# A minibinder on the MGS-like domain of carbamoyl phosphate synthase

The surface covered by this binder runs from an alanine-rich helical face, across a loop bearing tyrosine and leucine, to a helix where arginine lies among aromatic and aliphatic side chains. It belongs to the MGS-like domain of the carbamoyl phosphate synthase large chain from Thermotoga neapolitana. The 91-residue starting design lays its first helix along this surface, with further contacts from its third.

Target sequence: NPLPTEGAILATIADKDKRDAIPLLAHLADMGFEIYATKGTAKALQSHGVDVKVVPKVGEGRPDVIDLLEQGKISLVVITQSSDEPSLVAVSHGKDPFKVEGRRTVGYMIRTTALKRKIPYLTTVEALRAAVAAIRKMKRGSIVKVRKLTDTWKM

Starting design: SSLSFLYAIVALYIAYGQGETQAEIIEDVSGENAKEIKKLLKDYIKQAKKTKKQVQKALKKNGDVDFSEKELKKSLKKLDKLRDKILEKLN

Co-folded model of the target and the binder:
């Protein structure tokens, strides 16, 4: 089972994704999940009426996002990036080095920590939407149209 | 049945993100293990694409869910094993 039905979610959402992602995270909160988020994401969630715990980024205080992942309290990570994903891969292949800051960013540390700890993480709004649908069906027995969710896979 | 397909979809989204993160980690790896790890990642991507096609086929037929579910679970378990091998060699 790749998805938890309860527990805590760590969320850090790029500004471009907040309009679509915040309501989805609100649905998870309504289903009983505790939400932890970095400052900007937490502010957006609070403005949407969501009870959220603010978590410092690495270097901004403790316990920070990495400490939280290491404590084993996080069941699911939702993390989207401010720039497109190909930019990080392209930098790894020697393209634009000024986009390389992703390797030293909190985002890279979160994803690598979650991967090594086997904590599931979602990196796109589409993945988050699918997860919300799955969890909602588990808790309420609702039928969900799955076909539209897979139409976004164009890699 | 239909819940199992929804889980498979989410598992595939997670697997693609994990593949992306593994690719980022591997770009920093040098030495003799790099070739082996890159081969494992290629196998991971190939399996993920195969699993995606299985999900898409199952959605189009809208029918033999139990049969498709077994194959999807097997494919997802193979992805987990490949990921575990990659992480083991990175340690």
């Amino acid at each position: 089972n790749p998805l938890p039905t309860e527990g805590a979610i760590l969320a850090t959402i790029a500004d471009k994704d907040k309009r679509d992602a915040i309501p989805l995270l609100a649905h998870l909160a309504d289903m009983g999940f505790e939400i932890y988020a970095t400052k900007g994401t937490a502010k957006a969630l609070q403005s949407h009426g969501v009870d959220v715990k603010v978590v410092p980024k690495v270097g901004e205080g403790r316990p920070d996002v990495i400490d939280l992942l290491e404590q084993g309290k996080i069941s699911l990570v939702v993390i989207t990036q401010s720039s497109d994903e190909p930019s990080l891969v392209a930098v790894s292949h020697g393209k634009d080095p000024f986009k390389v800051e992703g390797r030293r960013t909190v985002g890279y540390m979160i994803r690598t920590t979650a991967l090594k700890r086997k904590i599931p993480y979602l990196t796109t709004v589409e993945a988050l939407r699918a997860a919300v649908a799955a969890i909602r069906k588990m808790k309420r027995g609702s039928i969900v149209k799955v076909r539209k969710l897979t139409d976004t896979w164009k890699m | 049945s239909s819940l199992s397909f929804l889980y498979a979809i989410v598992a595939l989204y997670i697997a693609y993100g994990q593949g992306e993160t593994q690719a980022e980690i591997i770009e920093d790896v040098s030495g003799e293990n790099a070739k082996e790890i890159k081969k494992l990642l290629k196998d991971y991507i190939k399996q993920a694409k195969k699993t995606k096609k299985q999900v898409q086929k199952a959605l189009k037929k809208n029918g033999d869910v139990d049969f498709s579910e077994k194959e999807l679970k097997k494919s997802l378990k193979k992805l987990d094993k490949l990921r575990d091998k990659i992480l083991e060699k990175l340690n």

All structures and outcomes here are model predictions, and experiments might show something different. Each mutant is made from the best design so far, called the incumbent, and compared with it. Edits always refer to binder residues.

## 1. Y13->K and E24->I

This mutant scores far below the starting design. In the incumbent's first helix, Y13 rests against target E126 and A127, while E24 forms a salt bridge with target R111 and touches Y108. Lysine gives up the aromatic face, and isoleucine cannot pair with arginine. The model finds no reliable placement for the mutant, and the two edits cannot be weighed separately.

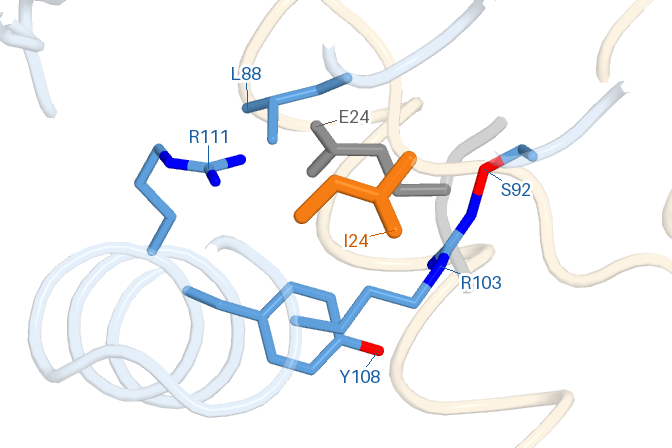
E24->I is overlaid on the incumbent's pose near target R103, Y108 and R111, with the old side chain gray, the new one orange and target residues blue. Dashes in these pictures mark polar contacts in a single prediction; the text counts only contacts that most of the models share.

## 2. L6->P and Y13->R

By the model, this pair is much less likely to bind. L6 normally covers target A133 and A134, but the mutant has no dependable pose. Proline lacks the backbone NH that a helix uses for hydrogen bonding and may distort this stretch, although losing the Y13 ring could also contribute.

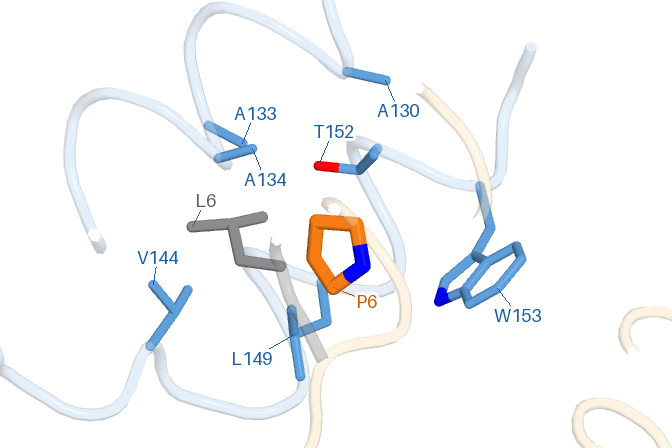
L6->P is shown beside target A130, A133 and A134.

## 3. Q18->M and T21->H

These edits score well below the incumbent and leave the binding geometry uncertain. Beforehand, Q18 lies against target L115 and Y121, and T21 hydrogen-bonds to target R111 and Y121. A histidine ring may fit poorly where the small threonine sits, though its effect is mixed with that of methionine.

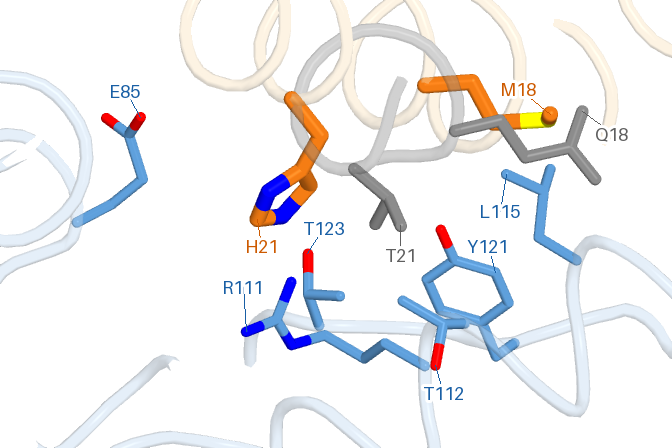
Q18->M and T21->H are overlaid on the incumbent's pose near target R111, L115 and Y121.

## 4. S1->D

The mutant scores below the incumbent. Neither serine nor aspartate at this terminal loop position holds a steady contact with the target. The pose shifts, binder L3 loses target K137, and binder D28 gains a hydrogen bond to target Y108. These contacts do not clearly explain the decline.

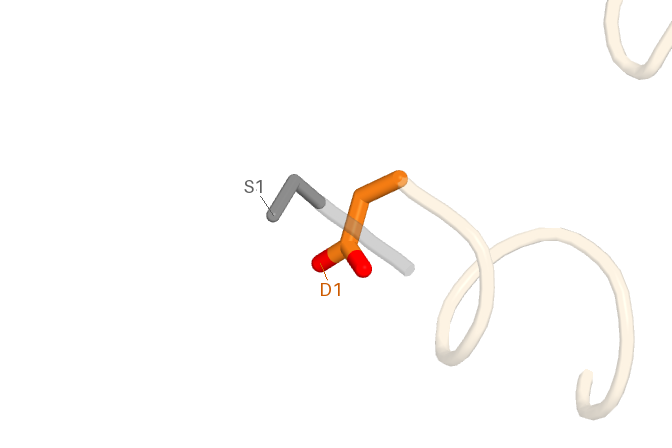
S1->D is shown with no target residue near enough to draw.

## 5. T21->W and E24->W

Predicted binding becomes far less likely with two tryptophans, and no convincing pose emerges. The edits remove both the hydroxyl and the carboxylate that engage target R111. Lost polar pairing is one plausible cause, and crowding by large rings on neighboring helical turns is another.

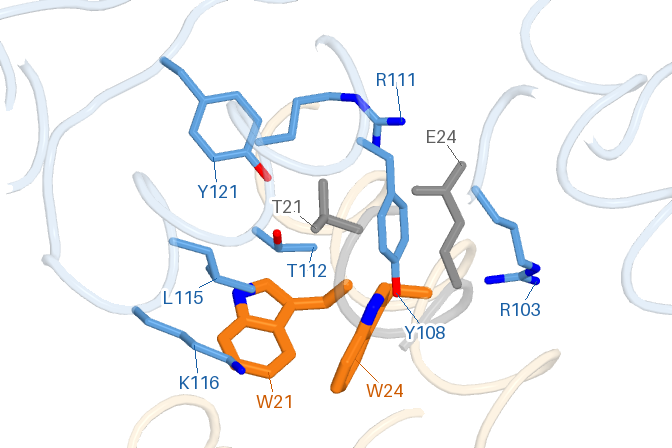
T21->W and E24->W are overlaid on the incumbent's pose near target Y108, R111 and Y121.

## 6. Y13->E and Q22->R

This mutant also scores far below the starting design, which remains the incumbent. Glutamate replaces a ring lying against target E126 and could repel that acid. Arginine replaces a glutamine that only grazes the hydrophobic target L115. Without a trustworthy pose, either mismatch remains conjecture.

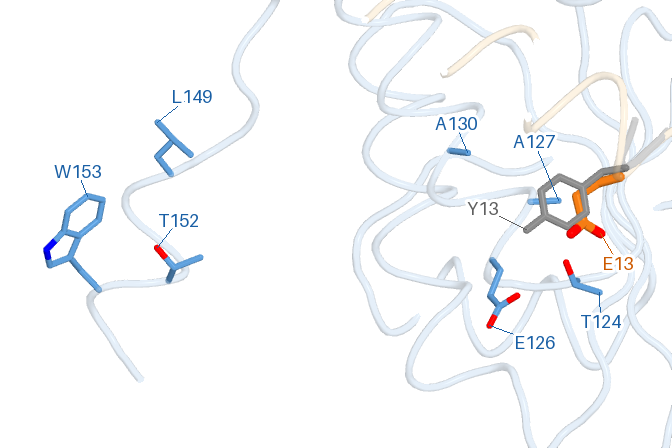
Y13->E is shown near target E126, A127 and A130.

## 7. I14->N

Asparagine scores above the incumbent and is carried forward. Where I14 leans on target L122, N14 meets target P120 and hydrogen-bonds to the backbone of Y121, with a shift in pose. Loops often leave backbone groups available to an amide, so the new bond, the reach toward P120 or both may account for the gain.

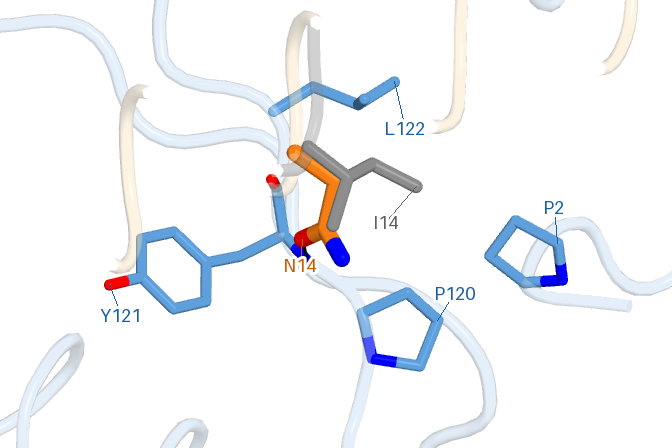
I14->N is shown beside target P120, Y121 and L122.

## 8. N14->M and Q22->F

The model rates this mutant more likely to bind, and it becomes the incumbent. M14 gives up the backbone hydrogen bond but spans target L3, P120 and L122. F22 settles against target L115, which glutamine hardly reaches. Broader nonpolar contact probably helps, though neither edit can be credited alone.

As the pose shifts, binder I25 and L87 pick up target F98, and binder D28 meets target V100. Binder R83 and L87 let go of target L115.

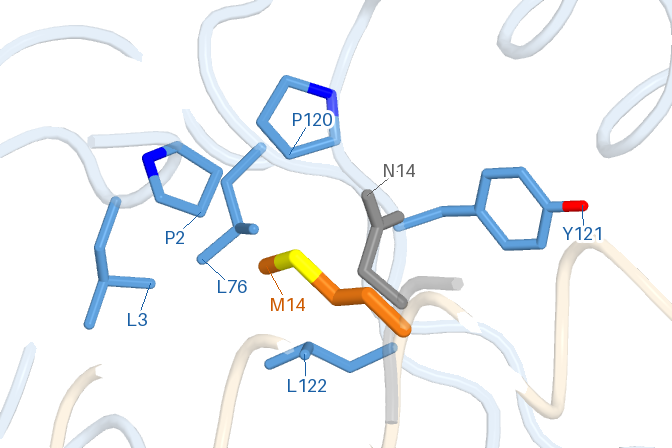
N14->M is shown among target L3, P120, Y121 and L122.

## 9. E24->D and I25->R

Together these score far below the incumbent. D24 keeps the salt bridge to target R111 and adds one to R103. R25, however, only brushes the target, whereas I25 nestles against target F98, Y108 and T112. In the shifted pose, binder L87 and L90 also lose F98. The loss of this hydrophobic cluster seems to outweigh the extra charge pair.

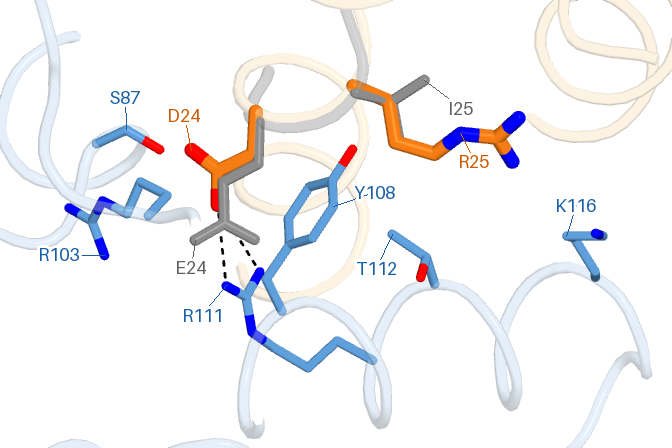
E24->D and I25->R are shown near target R103, Y108, R111 and T112, with the incumbent overlaid on the new pose.

## 10. L90->F

This single edit makes binding much less likely, by the model. L90, in the third helix, touches target F98, whereas the phenylalanine mutant cannot be placed with confidence. Both side chains are hydrophobic, which suggests that the size or shape of the ring is the difficulty.

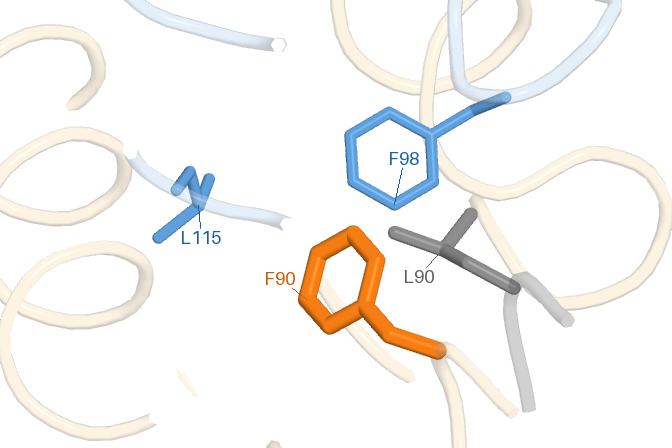
L90->F is overlaid on the incumbent's pose beside target F98 and L115.

## 11. Y7->L and T21->L

The double leucine mutant scores above the incumbent and replaces it. L7 preserves the contact with target M138. L21 surrenders threonine's hydrogen bonds to target R111 and Y121 and lies against Y108, R111 and T112. Elsewhere, binder L6, I25 and D28 gain target A130, V100 and E101, respectively. Leucine plausibly suits the tyrosine ring and the aliphatic stem of arginine, but the benefit could come from either edit.

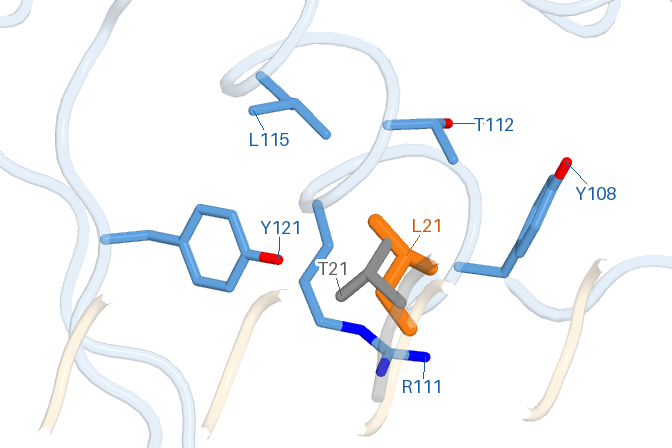
T21->L is shown among target Y108, R111, T112 and Y121.

## 12. L6->A

With alanine, the design scores below the incumbent. L6 stretches across target A130, A133, A134 and K137, while A6 reaches only A134. Binder S2 gains a hydrogen bond to K137, but binder I25 and D28 lose target V100 and E101. A methyl group is probably too short to cover this alanine-rich face.

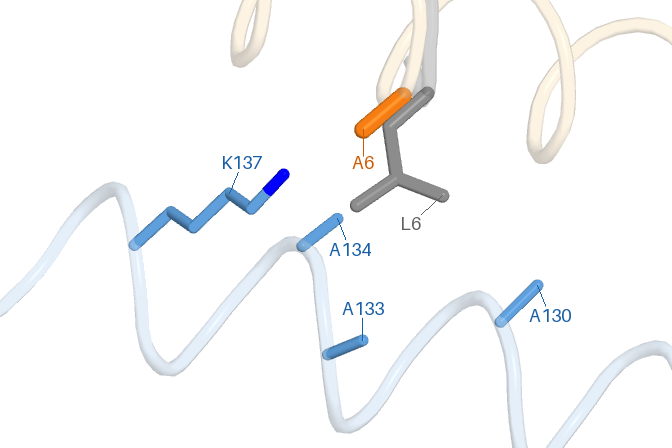
L6->A is shown opposite target A130, A133, A134 and K137.

## 13. L21->I and E24->W

The model finds this mutant less likely to bind. I21 retains target R111 but loses Y108 and T112, perhaps because it branches closer to the backbone than leucine. W24 touches target S83 and Y108 at the cost of the salt bridge to R111. Either loss could explain the result.

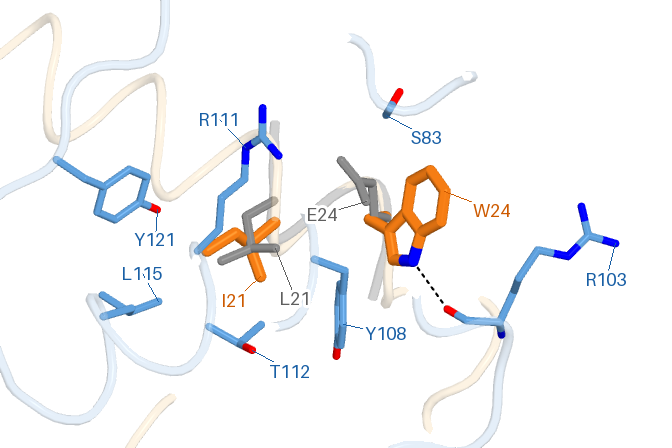
L21->I and E24->W are shown near target S83, Y108, R111 and T112.

## 14. V10->R and L21->F

This pair scores below the incumbent and adopts a different pose. V10 sits among target L3, A130 and A131, whereas R10 finds no lasting partner. F21 keeps the same target neighbors as leucine. The contacts point to a long, charged side chain being unsuited to valine's nonpolar site, although the arginine edit is not tested alone.

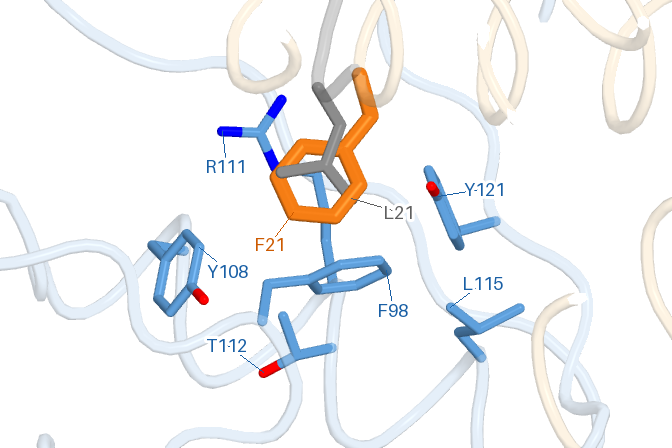
L21->F is shown beside target Y108, R111 and T112.

## 15. L6->E and L21->M

The mutant scores about level with the incumbent, which stays. E6 trades broad coverage of the target's alanines for a salt bridge with K137, and M21 keeps target Y108, R111 and T112. Among other adjustments, binder Q18 gains a hydrogen bond to target Y121, and binder F22 meets target F98 as binder L87 leaves it. New polar bonds may offset the lost packing.

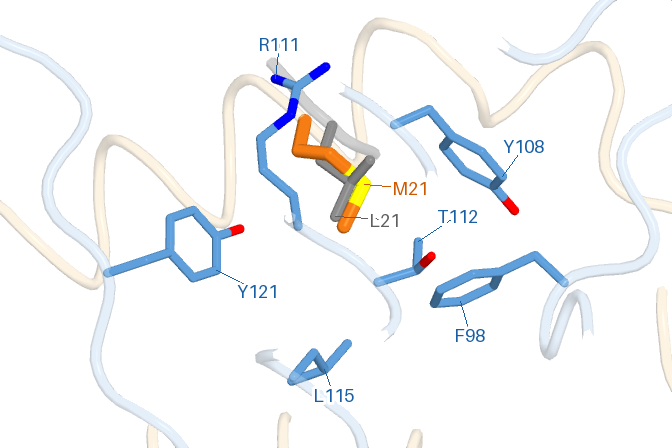
L21->M is shown with target F98, Y108, R111 and T112.

## 16. L3->Y

Tyrosine makes the design less likely to bind, according to the model. Binder L3 contacts target A134, K137 and M138, and Y3 keeps only the latter two. Binder L7 also loses M138, although binder M14 and G17 gain contacts farther along the helix. The larger ring may disturb the fit of the leucines around target M138.

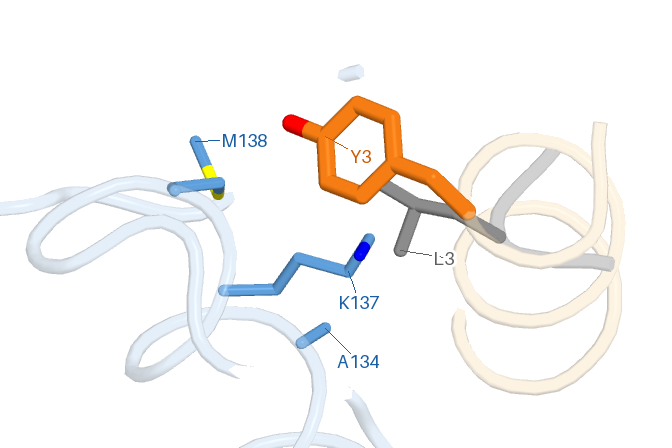
L3->Y is shown beside target A134, K137 and M138.

## 17. M14->I and L21->T

Restoring these two starting residues leaves predicted binding about unchanged, and the incumbent is kept. I14 holds target L122 but loses P120, while T21 recovers its hydrogen bonds to target R111 and Y121. The pose shifts, and binder D84 pairs with target K118. With L7 and F22 present, the original residues appear to offer a comparable arrangement, which cautions against crediting earlier gains to M14 or L21 alone.

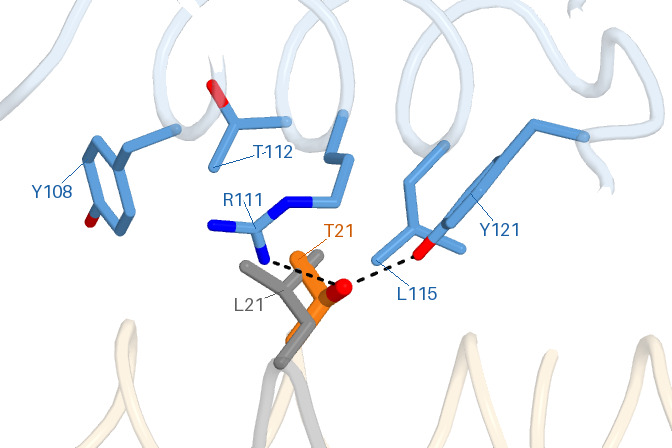
L21->T is shown among target R111, T112, L115 and Y121.

## The final design and what the target favors

The best design is mutant 11, which scores far above the start and has a confidently predicted interface. Relative to the starting design, it carries Y7->L, I14->M, T21->L and Q22->F.

Final design: SSLSFLLAIVALYMAYGQGELFAEIIEDVSGENAKEIKKLLKDYIKQAKKTKKQVQKALKKNGDVDFSEKELKKSLKKLDKLRDKILEKLN

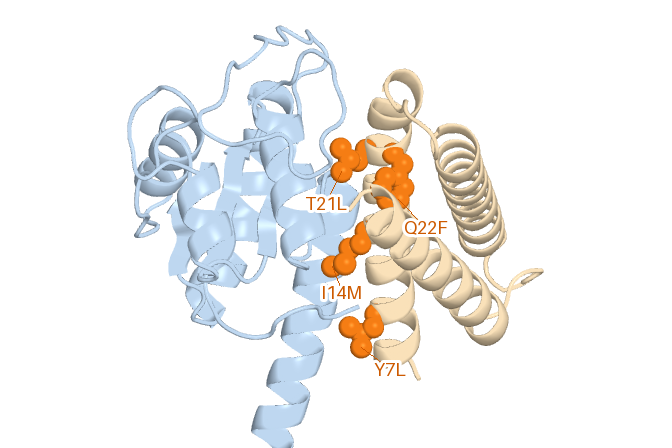
The final complex is shown with the target pale blue, the binder pale orange and side chains that differ from the start as orange spheres.

The predictions favor a long, mostly hydrophobic helical face. Leucines at binder positions 3, 6 and 7 and a compact valine at 10 cover the target helix from A130 to M138. Glutamate at 6, paired with target K137, is tolerated alongside M21. Tyrosine at 13 lies over target E126 and A127, and every charged replacement fares badly, though always with a second edit.

In the middle, the favored design places methionine at 14 against target P120 and L122, glutamine at 18 against Y121, and phenylalanine at 22 against L115. Position 21 accepts leucine, methionine or threonine in suitable combinations, the last with isoleucine at 14. Farther along, acids at 24 and 28 pair with target R111 and R104, isoleucine at 25 meets target V100 and Y108, and leucines at 87 and 90 cover target F98.

The predictions disfavor alanine at 6, aspartate at 1, tyrosine at 3 and phenylalanine at 90. On the weaker evidence of paired edits, they also argue against proline at 6, arginine at 10 or 25, rings at 21 and removal of the acid at 24.